# Swaps in an antibody Fv against a bacterial DUF2528 domain-containing protein

Target sequence: MKKTFVVRTQYDGEDYRSVEEISFYDENGDEKVDLEVTALCLDISTCADQGVDTWTYLKYKIQARLQKAGIAYEDIEFEDRE

Starting Fv, with heavy (HC) and light (LC) chains each numbered sequentially: VH: QVQLKESGPGLVAPSQSLSITCTVSGFSLTDSSINWVRQPPGKGLEWLGMIYLDGDTYYNSALKSRLSISKDNSKSQVFLKMNSLHTDDTARYYCARFKDNSLDYWGQGTTLTVSS VL: DIQMTQSPASLSASVGETVTITCRASGNRRNVLAWYQQKQGKSPQLLVYYASDLADGVPSRFSGSGSGTQYSLKINSLQPEDFGSYYCQHMSIYARTFGGGTKLEIK

A model of the two together, with the target as the first chain:
């Protein structure tokens, strides 16, 4: 079954953000950390001249990482987007 | 079927180096991380370190200066090296696959004896 | 690094009894904990992952529970094949930490 990954980010100041943790909700609605996917994406952060908004940039970078690793997913959502 | 098998020297003198190979089958090292764990005779389990599917490595902080983990994805092999061996390093050494936040498959382990 | 305190270190119980083994983490916000069984002379085997999910083939008399800093493994209706050692393991991105282990002996 494909996972919808839920991404928690860390605010790094001046509109910079980085990936902190990636989880998913199982079939019972319980949130579970995915340590492998988190480790794979942990160094992903925004940069000054990325050309798109924060959430679009982070989603693109995470998608590219998952695709390169052959990891299937349904969707990528951001927990702390408010 | 998923299998892991450790292969090492068995007996090594103090101050020398250990090299152990974990050979895996039934899965790809590009899809799963490998952890190294040891167990001294009559004692508990001690995590040594790991290599993530992307090749990043992390080590037990107490042993970090003596450990090195690497892999060859095409050969389905993971390597553990430990330098400056002491008699306290006498233990059974395991490799194990990490999946779903757990070590779901373990090798049979290989015994290392460090003795003069 | 997280410190894990596992108790008791050893336990004697009779067939048919219910036993509980506990692990306490020095700090943890998520259920990133597993339990392993090791029979004498054998490799460890996964019992529980994600703190409470049973691994395939594990009898339903085993159950894991807990969150945050407190975790338990419960064995209902203890069987002769359950004797051996039990270990909890906490995990982060950077490290894994085993508890000290519990040797379970059948009276």

All structures and effects on binding are computed predictions, untested by experiment.

## Design 1: LC V32N, LC I93V

Q: How do these swaps compare with the starting Fv, the first reference?

A: The design ranks better and becomes the reference. In CDR-L1, LC N32 still lies against target L35. In CDR-L3, the shorter LC V93 keeps target T38 and A39 but releases L35, which LC M91 now meets. HC S33 loses its backbone hydrogen bond to target E36. Repacking around target L35 may help, though neither swap is isolated.

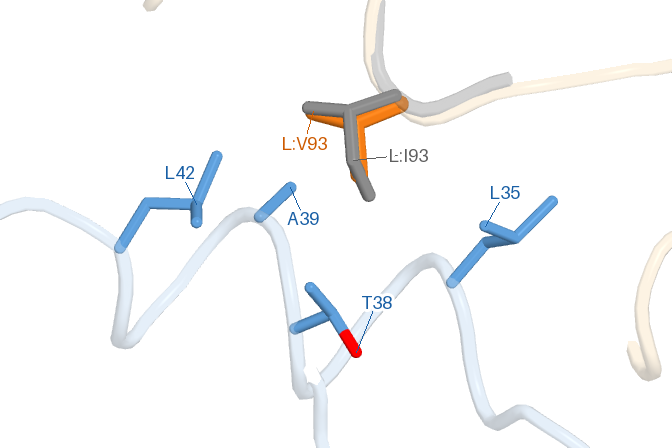
LC I93V beside target L35, T38, A39 and L42, with the old side chain gray, the new one orange and target residues blue. The close-ups each come from a single predicted structure, whose polar contacts are dashed; some don't hold up in repeat predictions, and the text doesn't count them.

## Design 2: HC D54G, HC Y58R

Q: What follows from these swaps in CDR-H2?

A: The predicted effect is neutral, so the reference stays. HC G54 gives up the aspartate's contact with target L40, HC R58 newly grazes target L42, and HC L53 gains a backbone hydrogen bond to target E36. Aspartate is a poor partner for leucine, so that contact may be worth little.

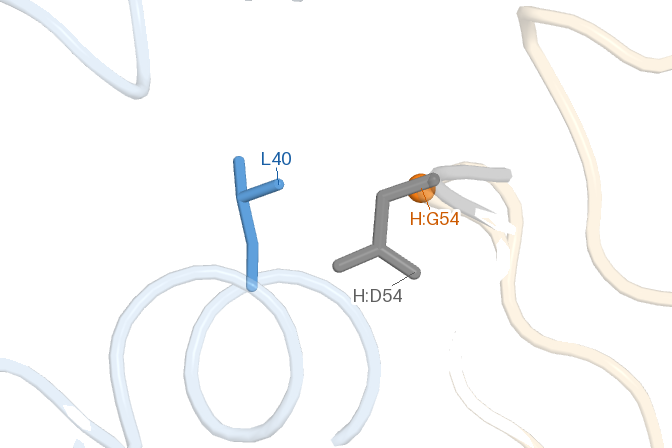
HC D54G with target L40.

## Design 3: HC T30I, HC S33P

Q: How does CDR-H1 take isoleucine and proline?

A: This design ranks worse and is dropped. HC I30 loses threonine's faint contact with target A69. HC P33 rests against target E36, where serine made a hydrogen bond. Proline has neither a hydroxyl nor a backbone NH to offer a carboxylate, a plausible cost, although HC T30I may contribute.

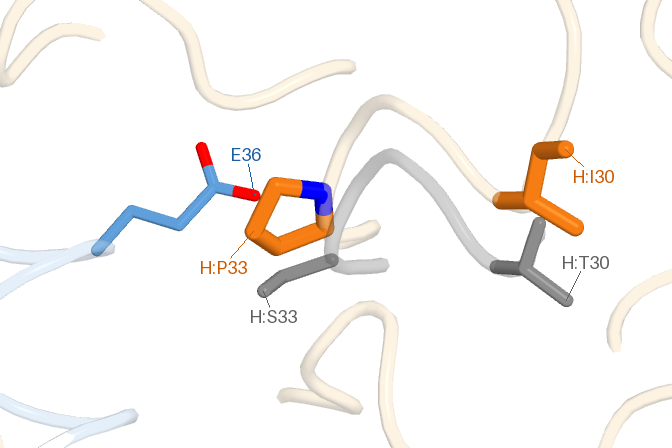
HC S33P and HC T30I with target E36.

## Design 4: HC S33G, HC D54G

Q: What does glycine do at these positions?

A: The predicted effect is positive, making this the reference. HC S33's hydrogen bond to target E36 and HC D54's contact with target L40 disappear, and neither glycine holds a steady contact. Those losses do not explain the gain, but they suggest that design 3 suffered from more than a missing hydroxyl. Glycine may give the loops room to settle against the target helix.

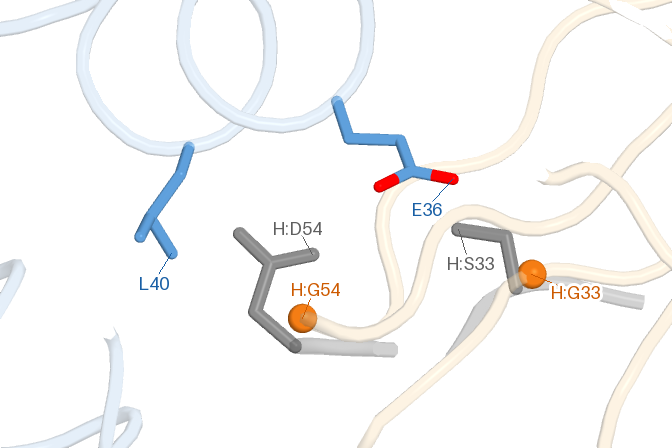
HC S33G and HC D54G with target E36 and L40.

## Design 5: HC K99D, LC A51G, LC R96S

Q: What happens when both CDR3 loops and CDR-L2 change?

A: The ranking is about the same, and the reference stands. HC 99 and LC 51 have no steady target contact before or after, while LC S96 loses only arginine's light touch on target L35. Such peripheral positions appear tolerant, even of charge changes.

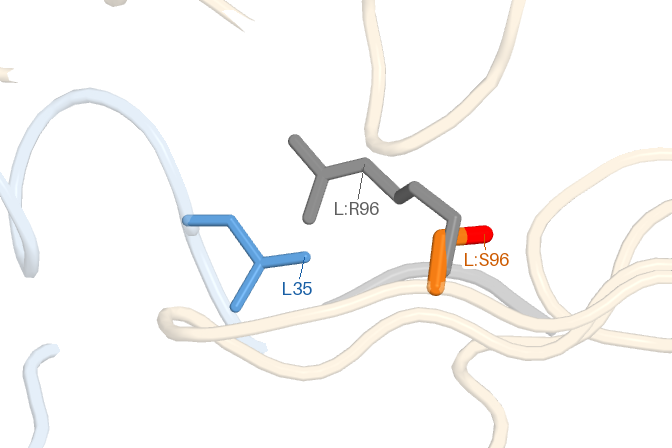
LC R96S with target L35.

## Design 6: HC L53F, LC V93F

Q: How does phenylalanine fare at these sites?

A: It ranks far worse, and both swaps are discarded. HC L53 only brushed target L40 and A69; HC F53 presses against E36 and L40, with a backbone hydrogen bond to E36. LC F93 adds target L35 to valine's T38, A39 and L42. HC Y52 also reaches target L35, but LC Y94 loses L42. Despite the added contacts, the rings may crowd the helix.

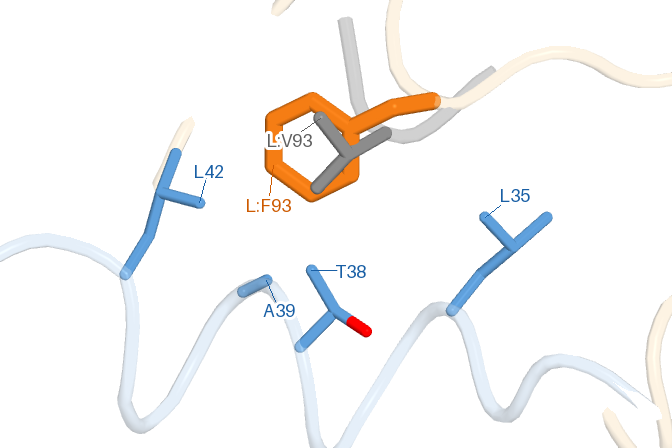
LC V93F with target L35, T38, A39 and L42.

## Design 7: LC M91F, LC A95S

Q: What comes of these swaps within CDR-L3?

A: The predicted effect is neutral, leaving the reference in place. LC F91 touches target L35 more lightly than methionine did, and LC 95 has no steady contact either way. A hydrophobic ring seems acceptable beside this leucine.

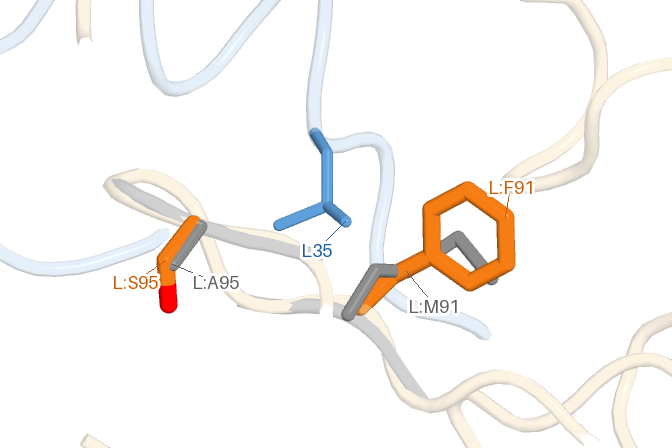
LC M91F and LC A95S with target L35.

## Design 8: HC N101D, LC N32D, LC Y94R

Q: How does the interface respond to these charges?

A: The design ranks about level and is not adopted. In CDR-H3, HC N101 hydrogen-bonds to the backbone of target V33 and L35. Aspartate keeps the bond and packing at L35, loses V33, and sits near the like-charged target D34. LC D32 lies closer against target L35 than asparagine did, while LC R94 retains little of tyrosine's contact with target L42. Gains and losses may cancel.

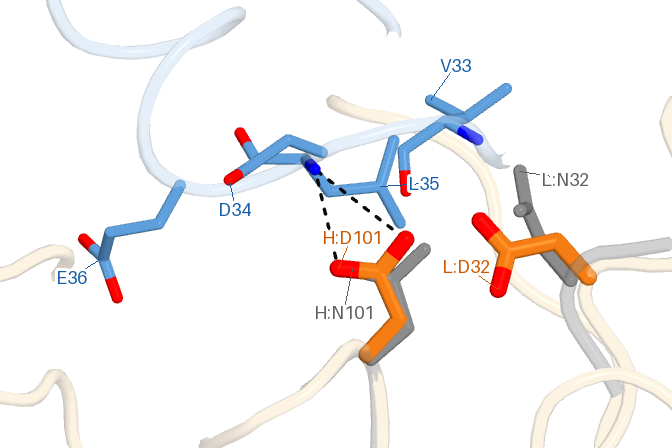
HC N101D and LC N32D with target V33, D34, L35 and E36.

## Design 9: LC D53Q, LC M91W

Q: What do glutamine and tryptophan bring here?

A: The predicted effect is strongly negative, so the reference holds. In CDR-L2, LC D53 forms a salt bridge with target K32; neutral glutamine merely grazes K32 and D26. LC W91 still contacts target L35, as HC Y52 now does. The lost charge pair, tryptophan's bulk, or both could be responsible.

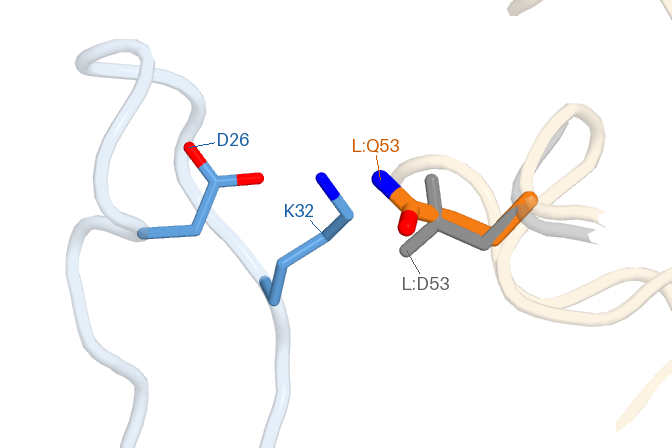
LC D53Q with target D26 and K32.

## Design 10: HC Y58R, LC R29I

Q: What if one chain gains an arginine and the other loses one?

A: The ranking hardly moves, and neither swap is kept. HC 58 skims target L42 as either residue, and LC 29 makes no steady contact. Both probably contribute little to the interface.

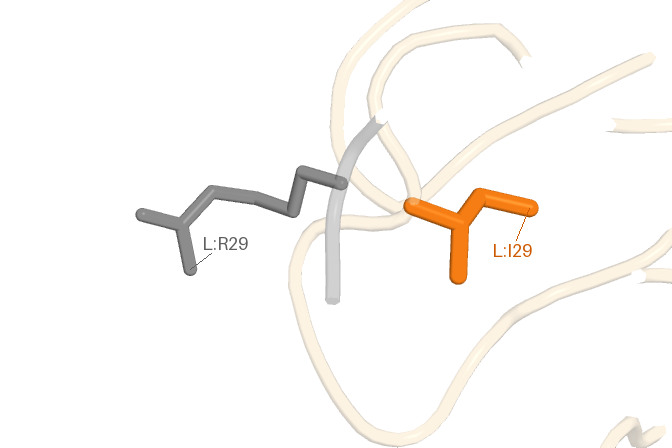
LC R29I, with no target residue close enough to draw.

## Design 11: LC R30N, LC S92V

Q: How do asparagine in CDR-L1 and valine in CDR-L3 compare with the reference?

A: The predicted effect is neutral, and the reference remains. LC N30 keeps arginine's contact with target V33 but loses its salt bridges to E21 and E31, along with its proximity to the like-charged R8. Relief of that repulsion may offset the loss. LC 92 stays in faint contact with target L35.

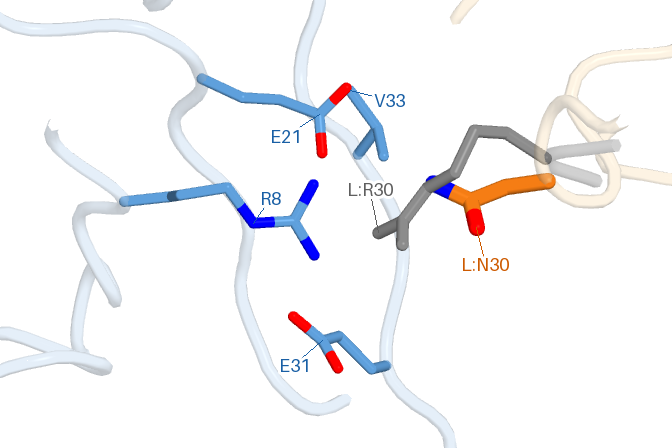
LC R30N with target R8, E21, E31 and V33.

## Design 12: HC L53I, HC F98N, LC Y94L

Q: What results from isoleucine, asparagine and leucine at these sites?

A: The design ranks much worse and is set aside. HC I53 meets target E36 through packing and a backbone hydrogen bond. HC N98 also bonds to E36 but abandons phenylalanine's contact with target L35, and LC L94 loses target L42. The new polar contacts apparently cannot replace aromatic cover over these leucines, though the blame cannot be divided.

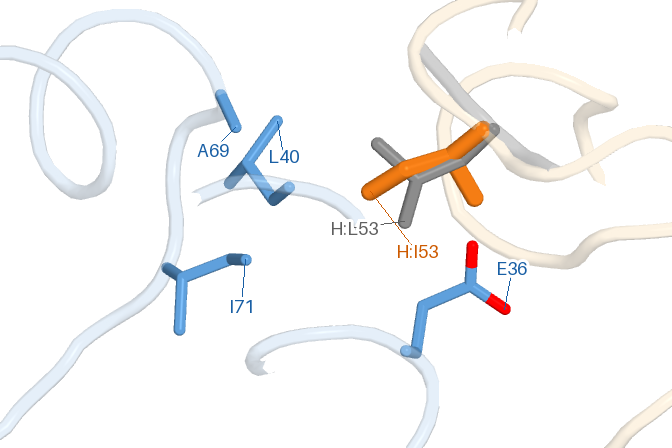
HC L53I with target E36, L40, A69 and I71.

## Design 13: HC Y52T, HC L53F, LC S92P

Q: How does the Fv handle these swaps in CDR-H2 and CDR-L3?

A: Here the predicted effect is strongly negative, and the reference is unchanged. The complex cannot be modeled reliably, so the new contacts are unknown. In the reference, HC Y52 lies against target E36 and A39, while HC L53 and LC S92 make only glancing contacts. Losing the tyrosine ring, enlarging its neighbor or stiffening CDR-L3 could each disturb the fit.

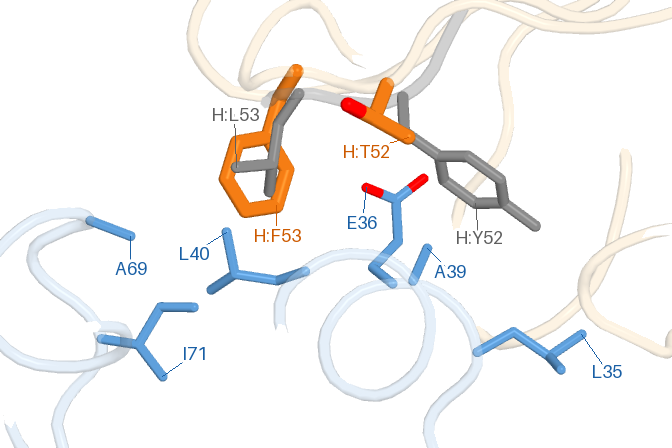
HC L53F and HC Y52T with target L35, E36, A39, L40, A69 and I71.

## Design 14: LC R30Y, LC M91I

Q: What do tyrosine and isoleucine do at these positions?

A: They rank worse together and are not retained. LC Y30 trades arginine's salt bridges for a hydrogen bond to target E21, resting against E21, E31 and V33. LC I91 still meets target L35. Design 11 lost the same salt bridges without penalty, so tyrosine's ring or isoleucine's branching seems a likelier cause.

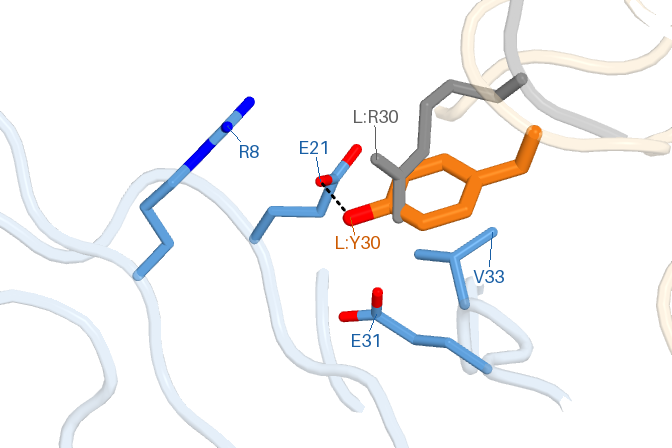
LC R30Y with target R8, E21, E31 and V33.

## Design 15: LC Y50M, LC S92A

Q: What is the effect of methionine in CDR-L2 with alanine in CDR-L3?

A: The result ranks far worse, so the reference stays. LC M50 keeps tyrosine's contact with target K32 but cannot reproduce its hydrogen bond to the V33 backbone. LC A92, like serine, only skims target L35. LC M91 loses L35, while LC R30 gains packing against target E21. Since LC 92 tolerated valine, the missing tyrosine is the stronger suspect.

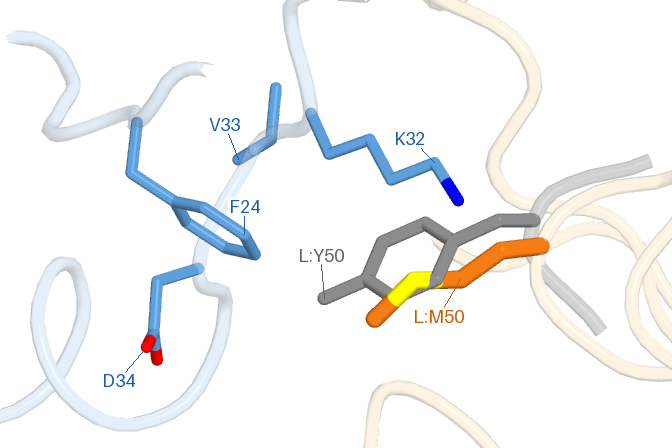
LC Y50M with target F24, K32, V33 and D34.

## Design 16: HC Y58R, LC M91F, LC R96S

Q: How do these previously tried swaps behave together?

A: The predicted effect is positive, and all are carried forward. HC R58 still grazes target L42, LC F91 takes over methionine's packing against target L35, and LC S96 drops arginine's faint contact there. HC Y52 gains target L35, and LC R30 settles against target E21. Each swap appeared earlier in a neutral design, so the benefit may depend on the combination, perhaps through better packing around target L35.

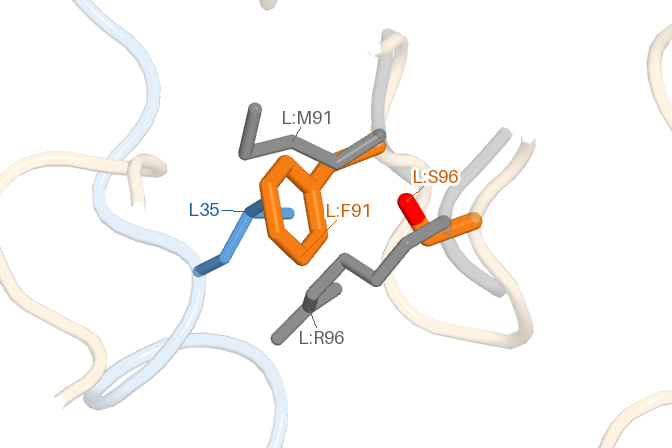
LC M91F and LC R96S with target L35.

## What this target wants from a binder

Design 16 is the overall best, ranking far better than the start with a confidently predicted interface. It carries HC S33G, D54G and Y58R, plus LC V32N, M91F, I93V and R96S.

Final sequence: VH: QVQLKESGPGLVAPSQSLSITCTVSGFSLTDSGINWVRQPPGKGLEWLGMIYLGGDTRYNSALKSRLSISKDNSKSQVFLKMNSLHTDDTARYYCARFKDNSLDYWGQGTTLTVSS VL: DIQMTQSPASLSASVGETVTITCRASGNRRNNLAWYQQKQGKSPQLLVYYASDLADGVPSRFSGSGSGTQYSLKINSLQPEDFGSYYCQHFSVYASTFGGGTKLEIK

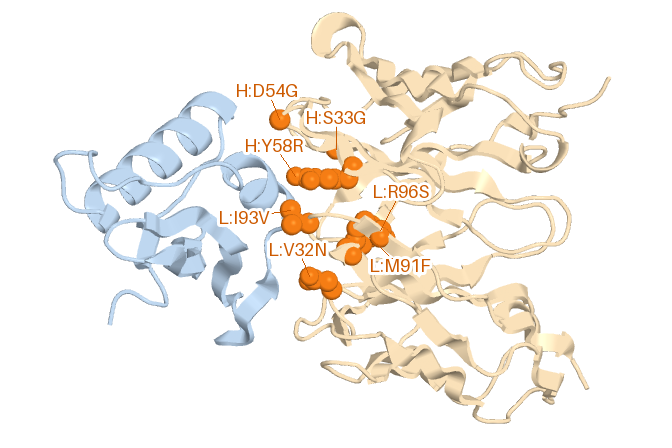
The final complex, with the target pale blue, the binder pale orange and side chains that differ from the start as orange spheres.

The predictions favor aromatic cover for the target's helical L35, supplied by HC Y52, HC F98 and LC F91. Further along, compact LC V93 fits target T38, A39 and L42, with LC Y94 also covering L42. Target E36 takes backbone hydrogen bonds from HC G33 and HC L53, and glycine suits HC 33 and 54.

Beside the helix, the models favor polar partners: HC N101 for the target's V33 and L35 backbone, LC Y50 for the V33 backbone, and acidic LC D53 for target K32. LC R30 pairs with target E21 and E31, although asparagine appears tolerable.

With the caveat that every swap was made alongside others, the predictions argue against proline at HC 33, replacing HC L53, bulky rings at LC 30 or 93, and tryptophan or isoleucine at LC 91. They also discourage removing LC D53's charge or the aromatics at HC 52, HC 98 and LC 50, even when new contacts appear in exchange.